# A minibinder for the molybdopterin synthase sulfur carrier subunit

The target was the sulfur carrier subunit of molybdopterin synthase from Gammaproteobacteria. Its site spanned several strands, the adjoining loops and the C-terminal tail, and the binder was a helical protein of 87 residues.

Target sequence: MLKVCLSGPLKGAADGAASVSINALTIRELLRKLVTQYPDMQHQLDDGIAVSVNGEIFRDSWSEEIPEGAEVFLLPRIQGG

Starting binder: SRELRRLLRLVERTNDPDEFYRLLERVIRIVEEADRGGVKFSERMLRDLRDLRDEFKRRIPSISSSQLENFKLYLSALIRFAIRKMQ

The predicted pose of the binder on its target:
Amino acid sequence: MLKVCLSGPLKGAADGAASVSINALTIRELLRKLVTQYPDMQHQLDDGIAVSVNGEIFRDSWSEEIPEGAEVFLLPRIQGG
Amino acid sequence: SRELRRLLRLVERTNDPDEFYRLLERVIRIVEEADRGGVKFSERMLRDLRDLRDEFKRRIPSISSSQLENFKLYLSALIRFAIRKMQ
């Protein structure tokens, strides 16, 4: 079970929550489950996001595996957008 | 680390791009020193942190407040991870 921290405008798409708990093995699964629970999050993903996994920033490698117990942050994109 | 927690607070509060850049450089020095001292940050994380510094430096002459806020979110996430890694 991962604690996914939401930052900036992403909190608005999750009803103001600062974090959500999601069980996922990859970034793709994480984002799919997040949108399932908070459909408005799809707009944020469409605008572009980055995912920090244990301090490593991923922008388009959604098949990346998430280590057990990893610290995960969702961030708005600042590069490439 | 107590110093990183202080820096996190300062990063979250600053609206001055030059101050943010100095805070970012200070965070990098602390993380690199901790890595040499055995904390074992991943090479990718260290590279991402230095890339954030280099990208910010390129933008500082014309950075908007909304761009600064996004950089603050990235640095804050990296600081929070570093704090946990060093505990």

All structures and binding effects described here were computed, not measured.

## Beside the target's tail

The first trial changed binder asparagine 70 to serine in helix 4, where the asparagine had rested against target Pro76. Carrying this replacement, the design was predicted to bind more strongly than the starting one. Ser70 touched target Ile78, and binder Gln67 gained a hydrogen bond to the backbone of target Gln79. The smaller side chain may have let the tail settle closer. Ser70 was kept.

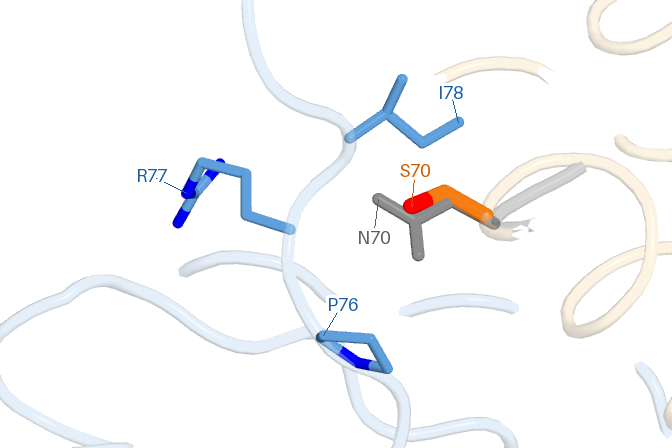
Asparagine 70 (gray) to serine (orange), with target Pro76, Arg77 and Ile78 in blue. Each close-up shows one of several predicted models, with close polar atoms joined by dashes; only those that persist from model to model count as bonds in the text.

In helix 3, changing binder arginine 59 to phenylalanine replaced a residue that hydrogen-bonded to the backbone of target Gln79. Predicted binding went down. Phe59 lay against target Ile78, Gly80 and Gly81, and binder Glu55 gained a salt bridge with target Arg59, but these apparently did not make up for the lost bond.

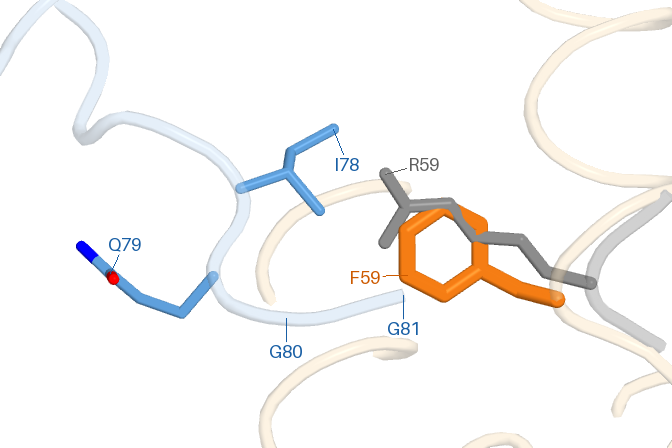
Arginine 59 to phenylalanine, with target Ile78 through Gly81.

## Across the strands

Changing binder tyrosine 74 to valine altered a helix 4 residue that touched target Ala50, Ile57, Leu75 and Ile78 and hydrogen-bonded to the backbone of target Pro76. This seemed to leave computed affinity far lower. The complex could not be modelled reliably. Valine was probably too short to fill this hydrophobic patch, and it had no hydroxyl to offer.

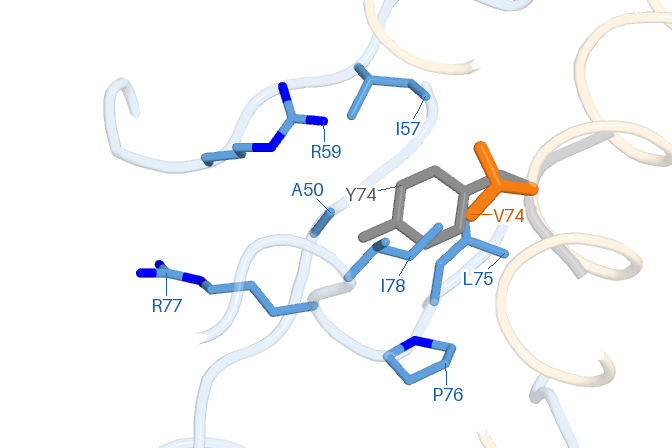
Tyrosine 74 to valine, with target Ala50, Ile57, Leu75, Pro76 and Ile78.

The next trial changed binder arginine 44 to asparagine. From helix 3, the arginine had lain against target Glu56 and Phe58 and hydrogen-bonded to the backbone of target Ile57. Once the binder took on asparagine, its predicted engagement was severely impaired. No trustworthy arrangement emerged, perhaps because the position needed both length and a positive charge beside the glutamate.

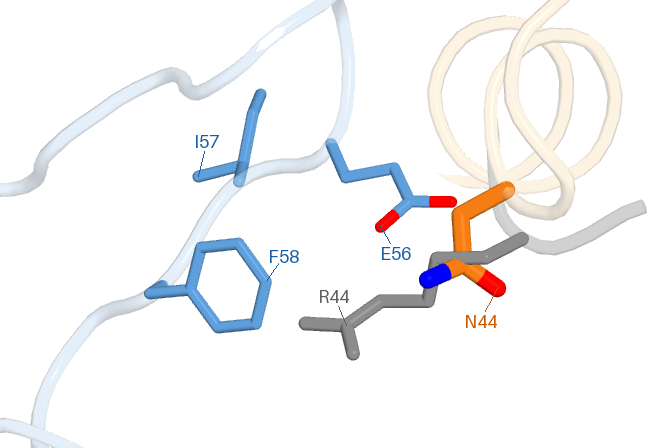
Arginine 44 to asparagine, overlaid on the earlier design's pose, with target Glu56, Ile57 and Phe58.

Changing binder phenylalanine 81 to methionine replaced a helix 4 residue that touched target Asn54, Gly55 and Glu71 and bonded to that glutamate through its own backbone. With this replacement made, binding was expected to be much poorer. The binder's placement became uncertain. A flexible chain may have covered the shallow turn less well than a flat ring.

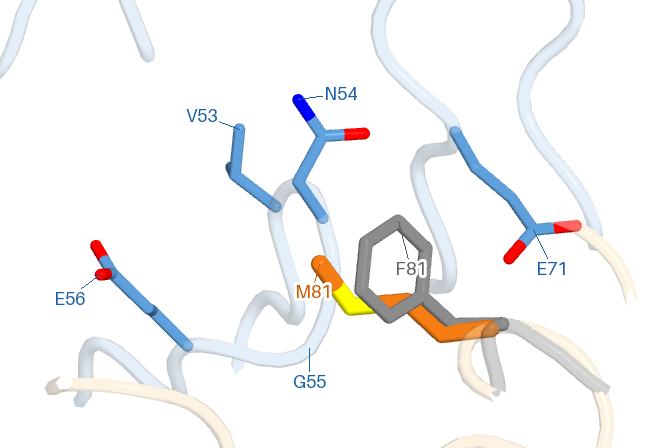
Phenylalanine 81 to methionine, overlaid on the earlier design's pose, with target Asn54, Gly55 and Glu71.

Another trial changed binder phenylalanine 81 to isoleucine, again removing the ring from that turn. Carrying isoleucine, the binder was predicted to be far weaker than the best design so far. It too lacked a dependable bound structure, suggesting that hydrophobicity alone was insufficient here.

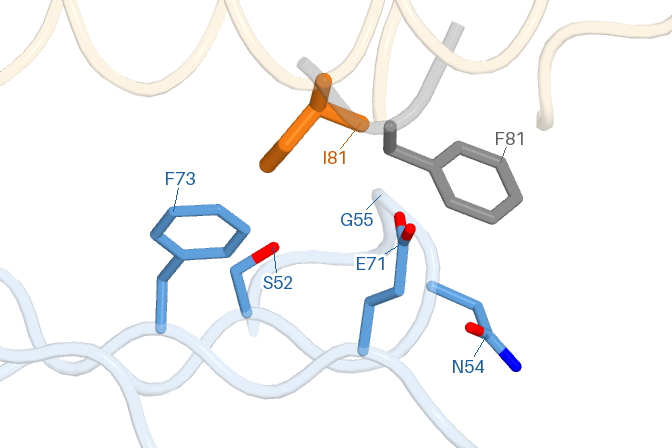
Phenylalanine 81 to isoleucine, with target Asn54, Gly55, Glu71 and Phe73.

One helical turn away, changing binder alanine 77 to methionine enlarged a residue facing target Phe73. Computed binding stayed about level, and alanine was retained. Met77 also reached target Ser52 and Ile57, while binder Arg59 gained a bond to the backbone of target Gly80 and binder Arg84 traded a backbone bond for a salt bridge with target Glu71. However, binder Arg80 left target Phe73 and binder Phe81 lost its hydrogen bond, so gains and losses may have cancelled.

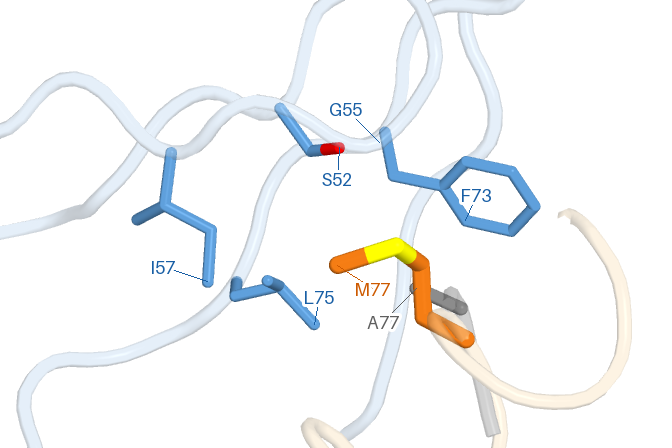
Alanine 77 to methionine, with target Ser52, Ile57 and Phe73.

Changing binder tyrosine 74 to leucine removed the ring from the patch around target Ile57 and Leu75. This appeared to leave predicted affinity much lower. The modelling gave no convincing complex. Although longer than valine, leucine likewise lacked the ring and hydroxyl that probably anchored this position.

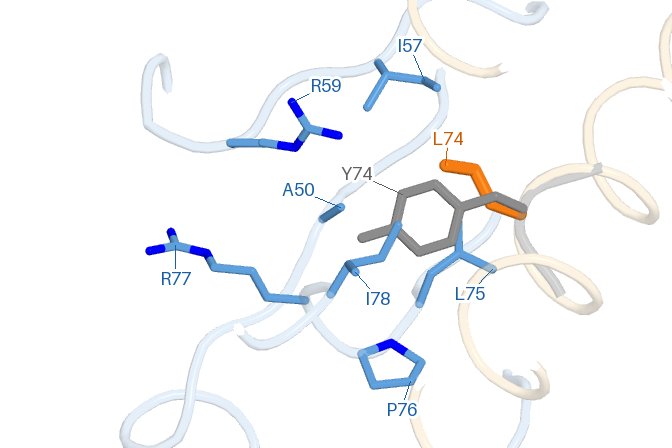
Tyrosine 74 to leucine, with target Ala50, Ile57, Leu75 and Pro76.

## Around target Gly55 and Glu71

The next trial changed binder leucine 78 to glutamine, at a helix 4 position resting on target Gly55. When the binder took on glutamine, its modelled engagement was enhanced. Gln78 kept the contact and added a hydrogen bond to the glycine's backbone. Glycine leaves its backbone accessible, which probably suited an amide partner. Gln78 was carried forward with Ser70.

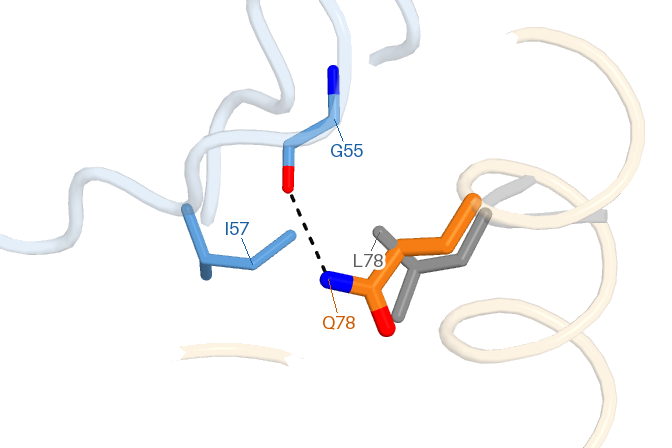
Leucine 78 to glutamine, with target Gly55 and Ile57.

Changing binder arginine 80 to serine shortened a helix 4 side chain that leaned on target Phe73. With this replacement made, binding was expected to be better. Ser80 still touched that ring and hydrogen-bonded to target Glu71, although binder Phe81 no longer packed against the glutamate. A short side chain may have supplied a polar bond with little loss of flexibility. Ser80 joined the best design so far.

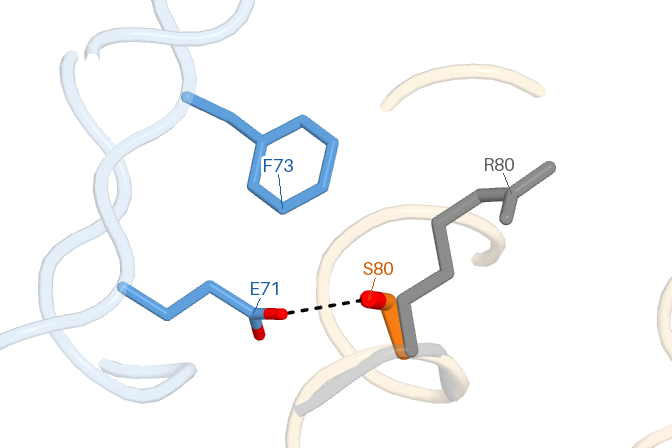
Arginine 80 to serine, with target Glu71 and Phe73.

Changing binder phenylalanine 81 to tyrosine added a hydroxyl to the ring over target Asn54 and Gly55. Carrying tyrosine, the binder was predicted to be little different from the best design so far, so phenylalanine stayed. The contacts were unchanged. Alongside the methionine and isoleucine trials, this suggested that the aromatic ring was what mattered.

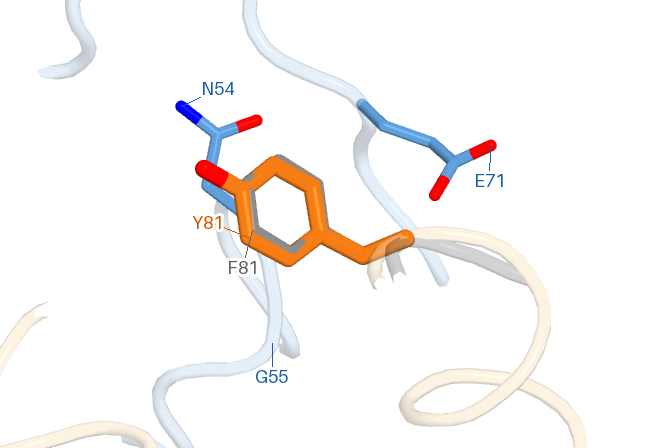
Phenylalanine 81 to tyrosine, with target Asn54, Gly55 and Glu71.

## The hydrophobic patch and the neighboring strand

The replacement of binder tyrosine 74 to leucine was repeated, now with Gln78 and Ser80 present. The tyrosine had still occupied its patch and bonded to target Pro76. Predicted binding went down, though less steeply than before. Leu74 touched target Ile57, Leu75 and Ile78 but lost Ala50 and the hydrogen bond. Binder Ala77 reached target Leu75, and binder Gln78 reached target Ile57, which may have cushioned the loss.

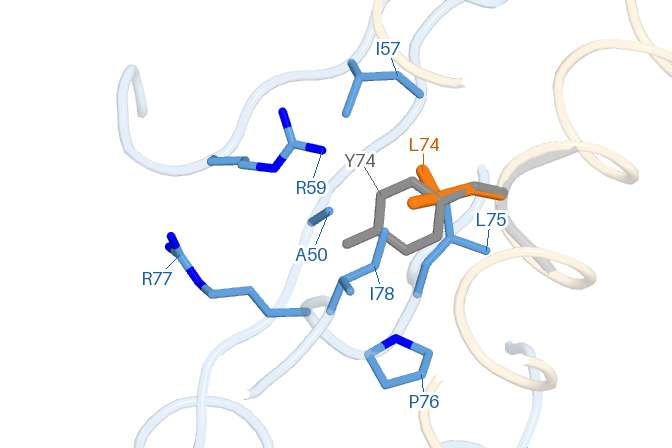
Tyrosine 74 to leucine, with target Ala50, Ile57, Leu75, Pro76 and Ile78.

In helix 3, changing binder methionine 45 to tyrosine altered another contact with target Gly55. This seemed to leave computed affinity about where it was, and methionine remained. Tyr45 touched only the same glycine, so its ring apparently found nothing more to grip.

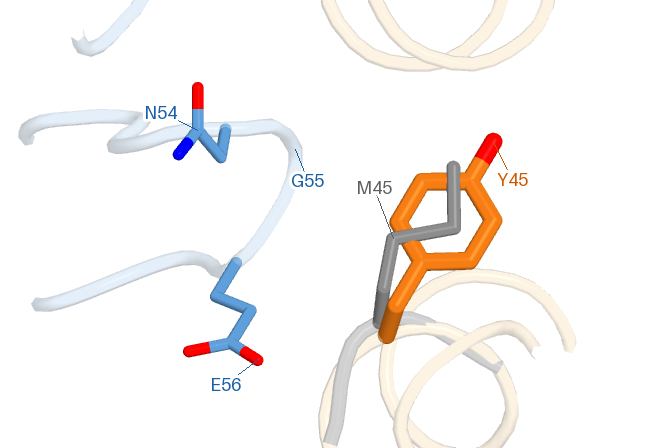
Methionine 45 to tyrosine, with target Asn54, Gly55 and Glu56.

Changing binder serine 42 to threonine modified a loop residue that hydrogen-bonded to target Glu56. When the binder took on threonine, its predicted engagement was essentially preserved. Thr42 made the same bond, presumably because either hydroxyl could serve. Serine was retained.

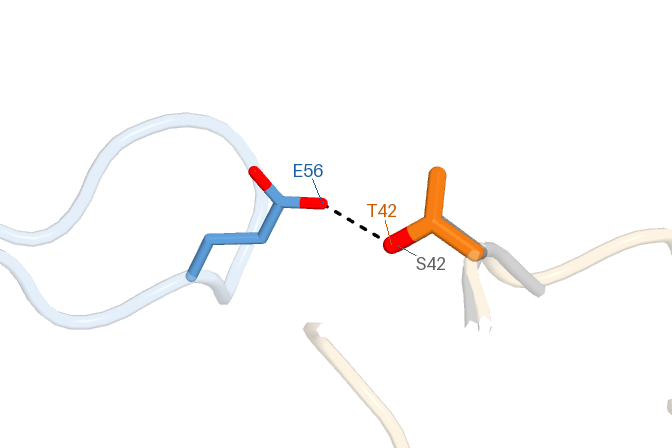
Serine 42 to threonine, with target Glu56.

In helix 4, changing binder phenylalanine 71 to isoleucine replaced a ring lying against target Ile78. With this replacement made, binding was expected to be far poorer. Ile71 still touched the same residue, so the contacts did not explain the drop.

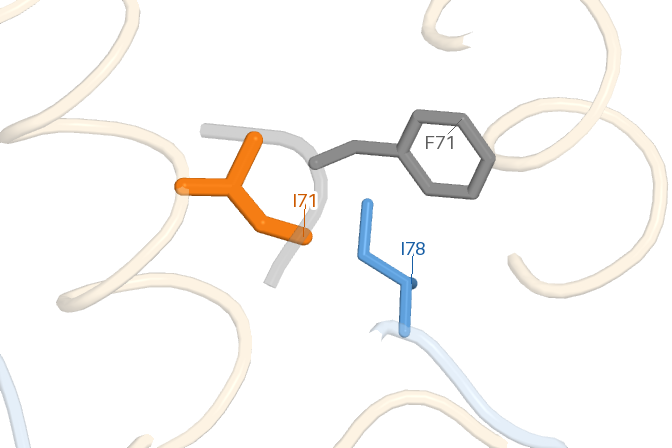
Phenylalanine 71 to isoleucine, with target Ile78.

Changing binder arginine 44 to glutamate reversed the charge of the residue spanning target Glu56, Ile57 and Phe58. Carrying glutamate, the binder was predicted to be much weaker than the best design so far. Glu44 touched only target Glu56, and binder Ser42 lost its bond to that residue. Repulsion between like charges probably compounded the loss of arginine's reach.

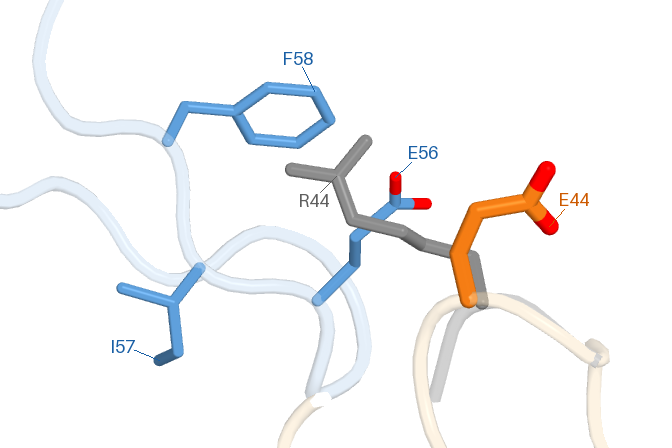
Arginine 44 to glutamate, with target Glu56, Ile57 and Phe58.

## The whole interface

The best design overall combined asparagine 70 to serine, leucine 78 to glutamine and arginine 80 to serine. It was predicted to bind far better than the starting design, and its interface was modelled with confidence.

Final binder: SRELRRLLRLVERTNDPDEFYRLLERVIRIVEEADRGGVKFSERMLRDLRDLRDEFKRRIPSISSSQLESFKLYLSAQISFAIRKMQ

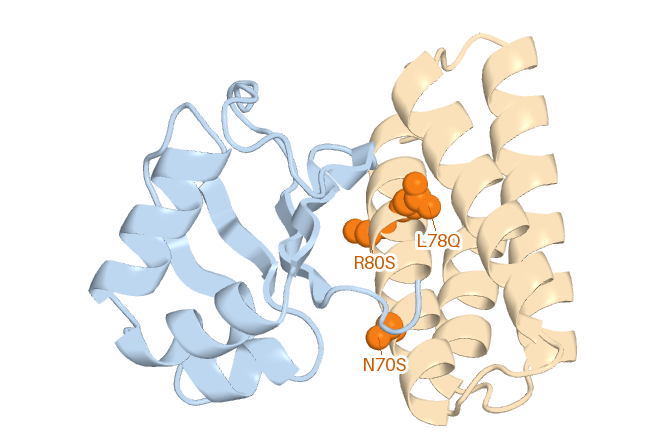
The final complex, with the target pale blue, the binder pale orange and the replaced side chains as orange spheres.

The predictions favored aromatic side chains on binder helix 4: Phe71 against target Ile78, Tyr74 in the hydrophobic patch with its bond to the target backbone, and phenylalanine or tyrosine at 81 over the turn. On helix 3, they favored the long, positive Arg44 beside target Glu56, and Arg59 bonding to the tail.

Around these anchors, they preferred polar binder residues: serine at 70 and 80, and glutamine at 78, with serine or threonine equally suitable at 42. Extra bulk at 45 or 77 brought no predicted benefit. The choices to avoid were aliphatic replacements for the aromatic anchors, a shorter neutral or acidic residue at 44, and phenylalanine at 59.